Designing a minibinder against an Ectocarpus COX assembly protein

A phenylalanine on a short helical stretch marks the site studied here on the COX assembly mitochondrial protein from Ectocarpus. It lies among valine, leucine and methionine side chains, with an arginine about one turn away. The binder is a helical miniprotein of 93 residues.

Target sequence: MATLKDGGRNDRLSWSKRAEHRLREELKEIALKRCDDSVAKFAACAREKGMLVVFSCREQNALMNSCLNQHTNEESFDRYKFEREIELHRETQAAKSPSG

Starting binder sequence: NNNDLDEDEKEFWLKLLKQAIQQASKKAEKELKKKKGPGSKKYKKLVKKIVDKLYDVAEEIEDAEDAEEFEELIEIAEKLFKKLMKVIQEIAN

Predicted structure:
């Protein structure tokens, strides 16, 4: 579980190991959507070539993985964590202002 | 430079190859269990030999340092894999 420490803009969000794993899985799902075209092309080749996909769809596999790596590298993950820090902070502030 | 090896491509493709070898090996084992007869032992030895060679080539691919070496090893792996598929088909018939 991740926790946001109050204290201003410079406070570092402390992500647990489990929370970072979940964020990486979420980023992978986002990357699959961003790379939908190359994923679809590899999938179509795989359906055509069957067991020989490893040899006959090498270009499609390389293009798909290149796209996925662009969107799941450490820079992308750091940016995603920052975006989630902002969202979590906003949600926490909204919860601290209840109607009661 | 055309001979530069894309290490990321090699890594991902090698994982795909190892999965393909494992799947083919499992399929061969299933077909061998269904097939009884004097040729079954010969096919079991042949499957093991090809699968072992495929894993040996995968190790050579992991150590490949340039694109020419990578491409040559891929061709060897493809020939072996097609032979394995043919053997599996012969067992299934």
């Amino acid at each position: 579980m991740a926790t946001l420490k109050d204290g201003g803009r410079n406070d570092r969000l402390s992500w647990s190991k489990r929370a970072e794993h979940r964020l990486r899985e979420e980023l992978k799902e986002i990357a699959l959507k961003r790379c939908d075209d190359s994923v679809a092309k590899f999938a179509a080749c795989a359906r055509e070539k069957g067991m020989l996909v490893v040899f006959s769809c090498r270009e499609q596999n390389a293009l798909m993985n290149s796209c996925l790596n662009q969107h799941t590298n450490e820079e992308s993950f750091d940016r995603y964590k920052f975006e989630r820090e902002i969202e979590l902070h906003r949600e926490t502030q909204a919860a601290k202002s209840p109607s009661g | 430079n055309n001979n530069d090896l894309d290490e990321d491509e090699k890594e991902f493709w090698l994982k795909l190859l190892k999965q393909a070898i494992q799947q083919a090996s499992k399929k061969a084992e299933k077909e061998l269990k269904k097939k009884k007869g004097p040729g079954s032992k010969k096919y079991k030895k042949l499957v093991k030999k090809i699968v072992d060679k495929l894993y040996d080539v995968a190790e050579e691919i992991e150590d490949a340092e340039d694109a020419e070496e990578f491409e040559e090893l891929i061709e060897i792996a493809e020939k072996l894999f097609k032979k394995l598929m043919k053997v599996i088909q012969e067992i299934a018939n």

All structures and outcomes below come from computational prediction rather than measurement, and real binding may differ.

The phenylalanine is target F55. Target residues F42, V53, V54, R58, N61, A62, N65 and N69 are also helical, while M51 and L52 lie in a loop. Every residue cited from 42 to 69 belongs to the target, and all others to the binder. Initially, the binder's first helix runs along V54 and the asparagines, its third helix covers M51, L52 and F55, and its E9 and E71 form salt bridges with R58. Each step edits the best design so far, called the baseline.

As a result of I74L and E78S, both in the third helix, predicted affinity falls. I74 touches target F55 and R58, whereas leucine reaches only R58; serine keeps the F55 contact of E78. The first helix gains contacts with M51 and N61 but loses those with A62, N65 and N69. Thinner packing around F55 may contribute, though the two edits cannot be separated.

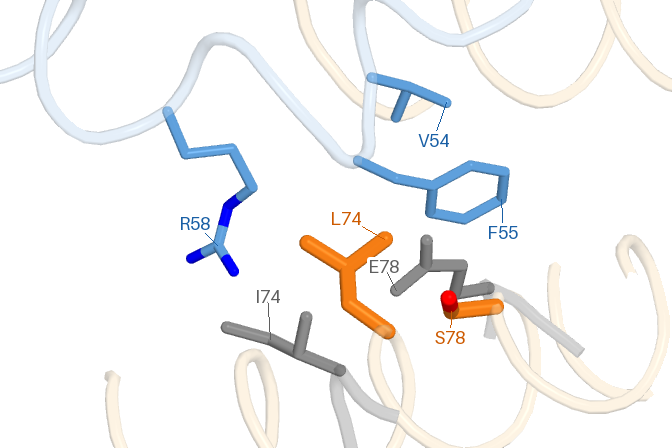
I74L and E78S near target V54, F55 and R58, with old side chains in gray, new ones in orange and target residues in blue. The close-ups each come from a single predicted structure, whose polar contacts are dashed; the text follows the consensus of the predictions, so the two can differ.

F12I and L17W in the first helix produce looser predicted binding than the baseline. Isoleucine keeps the contact of F12 with target N65 but not with N69. Tryptophan meets V54 and F55 just as L17 does, while A20 leaves V54 and E9 leaves A62. The larger ring finds no new partner and may nudge its neighbors away.

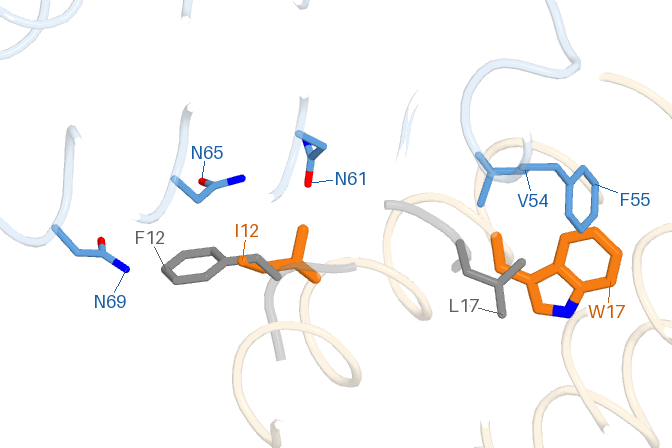
F12I and L17W with target V54, F55, N61, N65 and N69.

Setting E71R and E78K against the baseline, the predicted advantage lies with the baseline by a wide margin. Before the edits, E71 pairs with target R58 and E78 rests against F55. The variant cannot be placed reliably, so its contacts are unknown. Reversing both charges near an arginine plausibly turns attraction into repulsion.

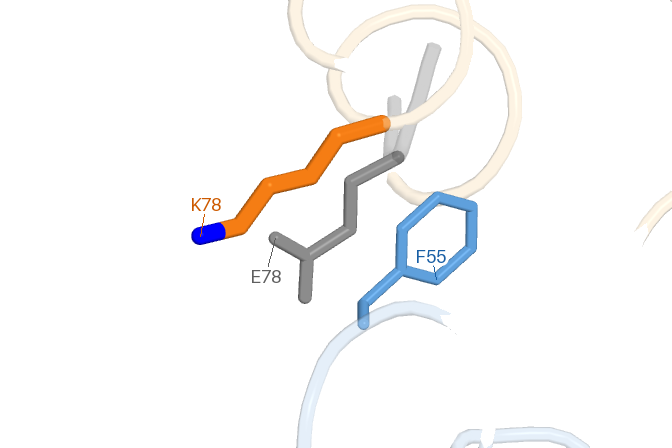
E78K beside target F55.

The pair I74K and E78F yields a binder that is likely much looser than the baseline. Both original residues touch target F55, and I74 also touches R58. The variant's position on the target is uncertain. A lysine near R58 and a bulky ring against F55 are both possible causes.

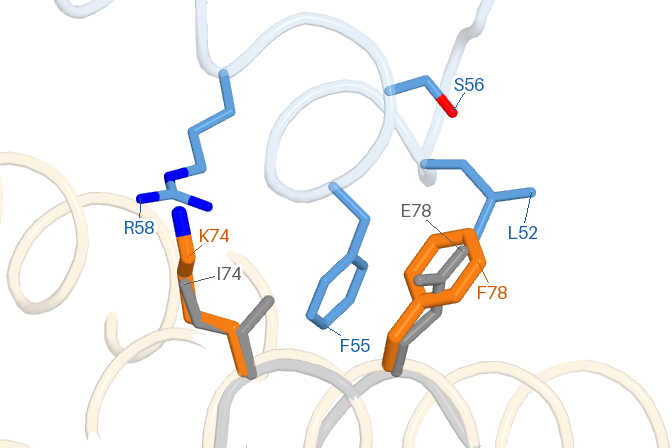
I74K and E78F, laid onto the earlier design's pose, with target L52, F55, S56 and R58.

With F81M in the third helix, the binder is expected to bind more weakly. F81 spans target M51, L52 and F55, but methionine retains only F55, and A20 also loses V54. A flexible chain apparently covers this nonpolar patch less well than a flat ring.

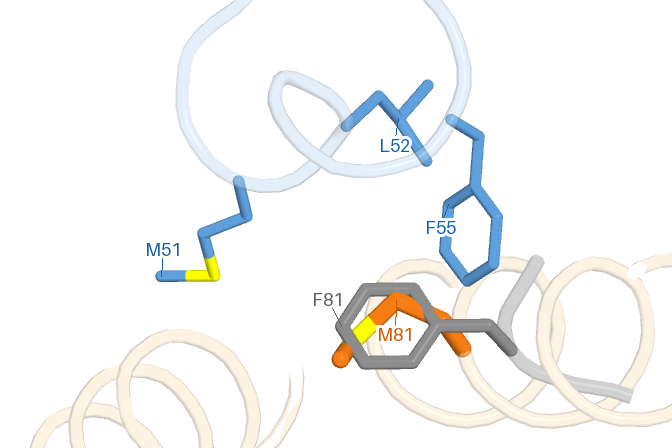
F81M with target M51, L52 and F55.

Through F12N and K26V in the first helix, the binder gains predicted affinity. Asparagine stays against target N65 and gives up the contact of F12 with N69, while position 26 has no stable target contact before or after. A small amide may suit these polar neighbors, but neither edit can be credited alone. Both enter the baseline.

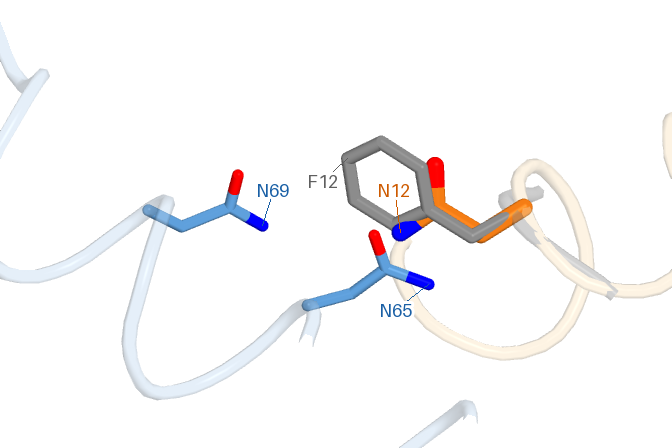
F12N beside target N65 and N69.

Compared with this new baseline, W13Y and I74Y give much looser predicted binding. W13, in the first helix, hydrogen-bonds to the backbone of target V54 and lies against V54, F55 and R58. Tyrosine there loses the bond and the F55 contact, while Y74 touches F55 but no longer R58. E9 also parts from A62, and L16 from N61, which it reaches in the baseline. A tyrosine hydroxyl probably cannot stand in for the differently placed indole NH.

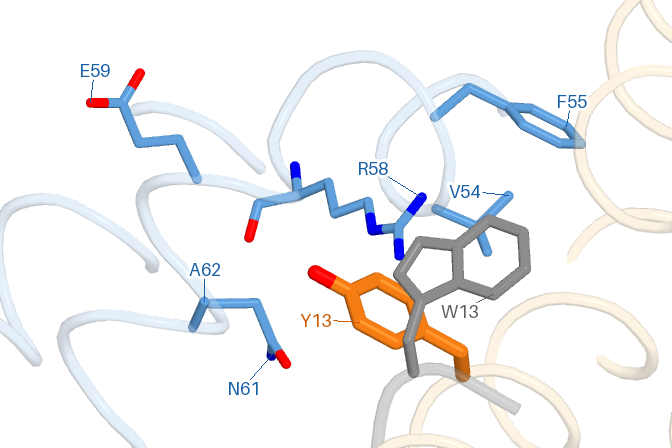
W13Y with target V54, F55, R58, N61 and A62.

Between N12V and the baseline, predicted binding favors the baseline. Valine touches target N65 just as asparagine does, so the contacts do not explain the difference. A nonpolar, beta-branched residue may be less suited to this polar edge or to the helix. N12 stays.

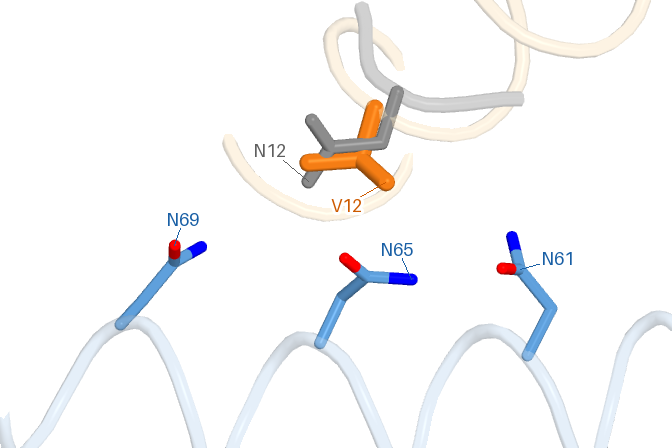
N12V with target N61, N65 and N69.

A20S, further along the first helix, gives a binder that is likely tighter than the baseline. Serine lies against target V54 as alanine does. It adds a hydroxyl with little bulk, but no new hydrogen bond appears and the contacts leave the gain unexplained. S20 is carried forward with N12 and V26.

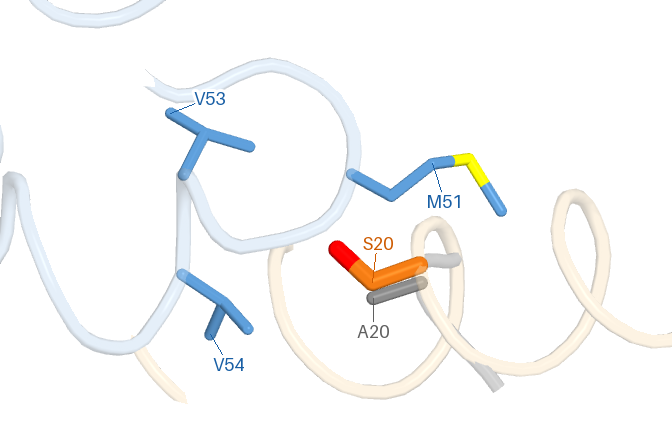
A20S with target M51, V53 and V54.

The F81W variant is modelled to bind more weakly than the baseline. Tryptophan keeps target M51 and F55 and adds a hydrogen bond to the M51 backbone, but it loses L52. The new bond apparently does not make up for a poorer fit across the patch. Methionine at this position also loses L52.

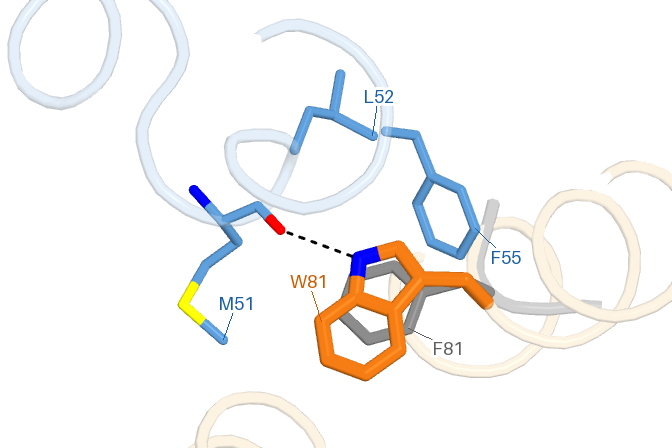
F81W with target M51, L52 and F55.

Following W13L and L16Q, predicted affinity drops. L13 touches target V54 and R58 but lacks the backbone hydrogen bond and F55 contact of tryptophan. Q16 keeps V54 and hydrogen-bonds to N61, yet gives up the nonpolar contact of L16 with F42. L17 picks up F55, while E9, N12 and S20 lose packing contacts, suggesting a looser seat for the first helix.

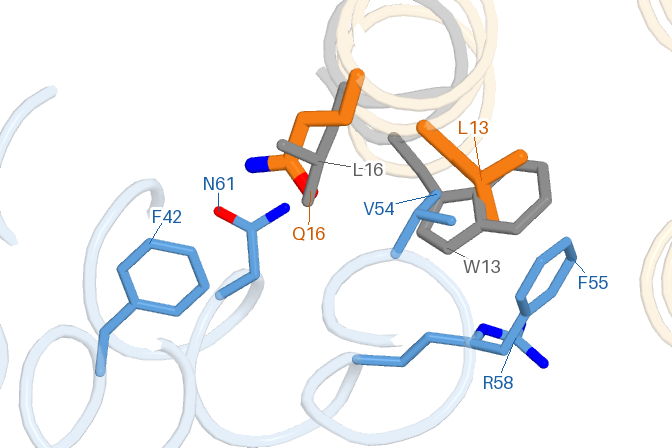
W13L and L16Q with target F42, V54, F55, R58 and N61.

F70I in the third helix produces looser predicted binding than the baseline. F70 only grazes target R58, and isoleucine makes no lasting contact. Although L17 gains F55, the salt bridge between E9 and R58 disappears. The ring may help position that pair, an indirect role for a residue at the rim of the interface.

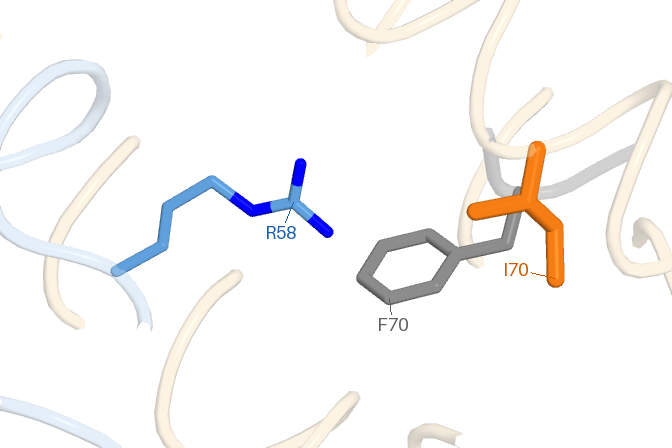
F70I near target R58.

When W13V and S20D are weighed against the baseline, the baseline holds a large predicted advantage. Valine loses the hydrogen bond and only brushes target V54 and R58. Aspartate exchanges the V54 packing of serine for glancing contacts with M51, V53 and V54. L17 gains F55, but L16 loses F42, I74 loses R58 and E9 loses A62. A gap at position 13 and a charge beside nonpolar residues could both contribute.

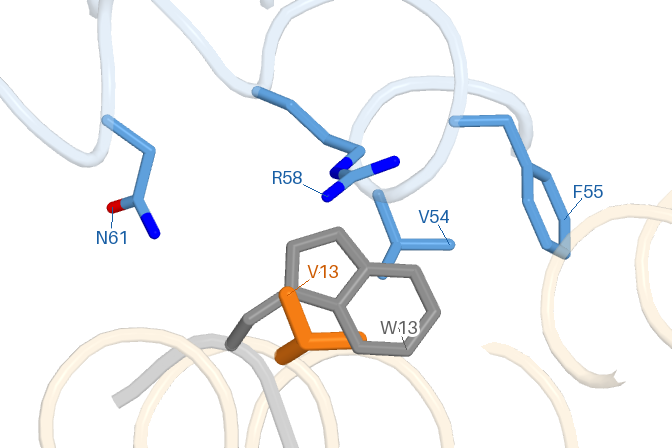
W13V with target V54, F55, R58 and N61.

The outcome of F81L and M85K, a turn apart in the third helix, is a binder that is likely far looser. Leucine keeps target L52 and F55 but loses M51. Lysine touches M51 as M85 does, and binder A24 now reaches it too. Together the edits remove an aromatic ring and bring a charge to a nonpolar patch, either of which may be costly.

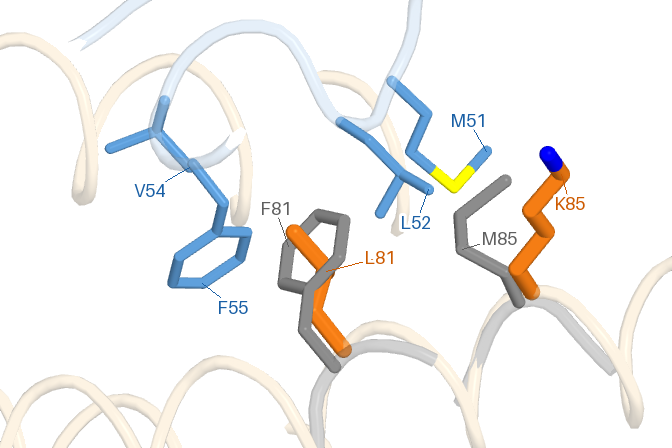
F81L and M85K with target M51, L52, V54 and F55.

Evaluated alone, W13L is expected to bind more weakly than the baseline. Leucine again keeps target V54 and R58 without the hydrogen bond or F55 contact. L17 gains F55 and K27 gains M51, while E9 leaves A62 and S20 leaves V54. This edit therefore lowers predicted affinity even without L16Q, suggesting that aliphatic packing cannot replace the indole.

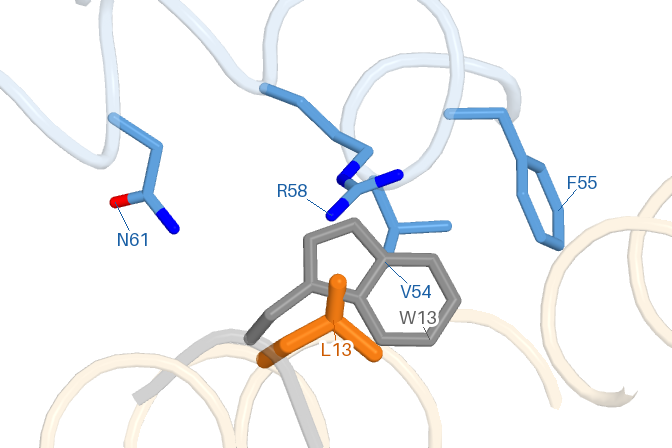
W13L with target V54, F55, R58 and N61.

As a result of L16V, predicted affinity declines. Leucine bridges target F42, V54 and N61, whereas valine touches only V54. The shorter side chain seems unable to reach across the site.

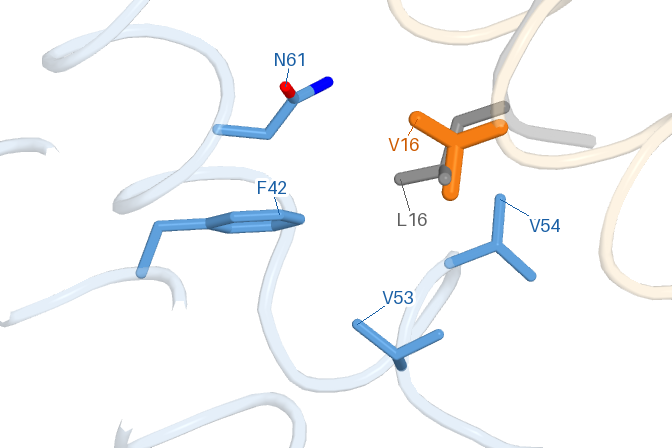
L16V with target F42, V53, V54 and N61.

L16A and E78D, relative to the baseline, produce much looser predicted binding. Alanine loses target F42 and N61 and scarcely meets V54. Aspartate keeps the F55 contact of E78, and L17 gains F55. Lost packing at position 16 fits the valine result, although a contribution from E78D cannot be excluded.

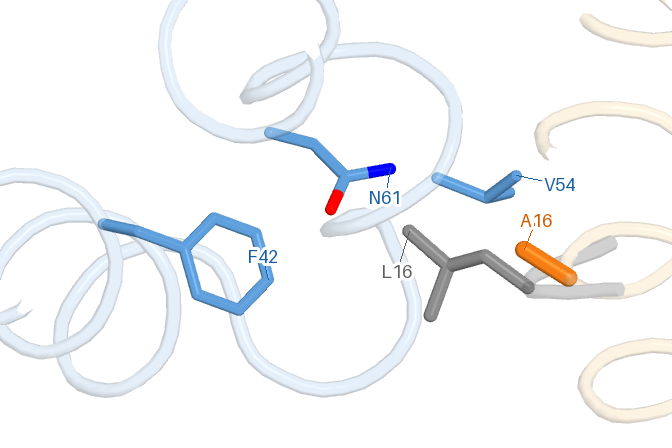
L16A with target F42, V54 and N61.

For L17S versus the baseline, the predicted edge in binding goes to the baseline. Leucine rests on target V54, which serine hardly reaches. E9 also loses A62, L16 loses N61 and I74 loses R58. L17 thus appears to support the fit of both helices as well as covering V54.

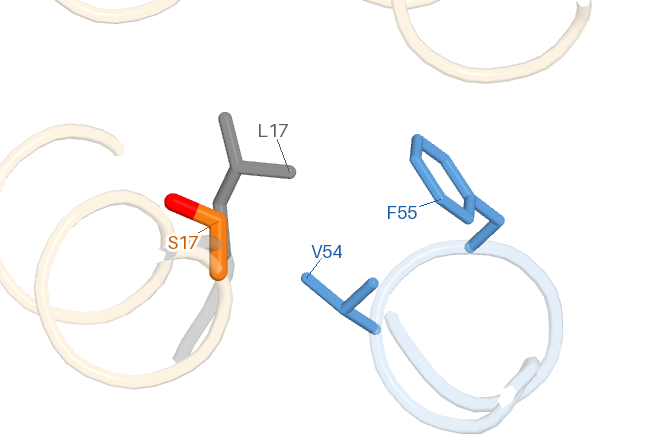
L17S with target V54 and F55.

W13Q leaves a binder that is likely much looser than the baseline. Glutamine preserves the hydrogen bond to the target V54 backbone and the contact with R58, but loses the packing against V54 and F55. E9, L16 and S20 also shed contacts. The bond alone appears insufficient, and the milder result with leucine points to the importance of nonpolar bulk here.

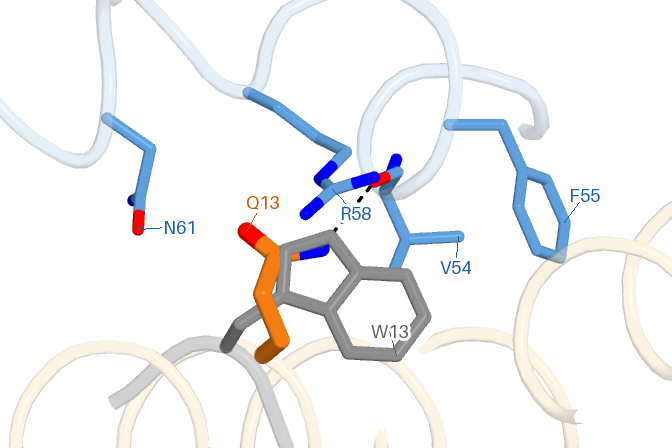
W13Q with target V54, F55, R58 and N61.

The best design overall carries F12N, A20S and K26V. Its interface is modelled with confidence, and it is predicted to bind far better than the starting design.

Final binder sequence: NNNDLDEDEKENWLKLLKQSIQQASVKAEKELKKKKGPGSKKYKKLVKKIVDKLYDVAEEIEDAEDAEEFEELIEIAEKLFKKLMKVIQEIAN

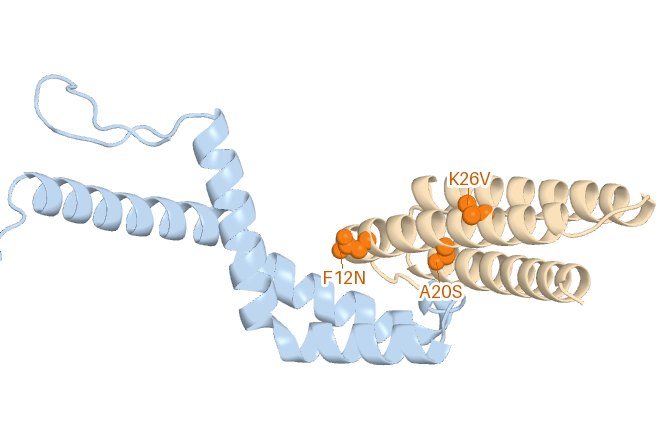
The whole final complex, with the target in pale blue, the binder in pale orange and side chains that differ from the start as orange spheres.

The predictions favor close nonpolar coverage of target V54, F55 and the M51–L52 loop. Tryptophan at binder position 13 supplies both broad packing and a backbone hydrogen bond. Leucine at 16 reaches F42, leucine at 17 covers V54, and phenylalanine at 81 spans M51, L52 and F55. Around target R58, the favored arrangement keeps acidic E9 and E71, with F70 and I74 alongside. E78 on F55 and M85 on M51 also remain, although positions 71, 74, 78 and 85 are only tested in paired edits.

Small, neutral polar residues are preferred at two places: asparagine at 12 beside target N65, and serine at 20 beside V54. The predictions disfavor shortening the side chains at 13, 16 and 17, and accepting a hydrogen bond at the expense of packing. With less certainty, they also argue against positive charge near R58 and new charges against the nonpolar patch.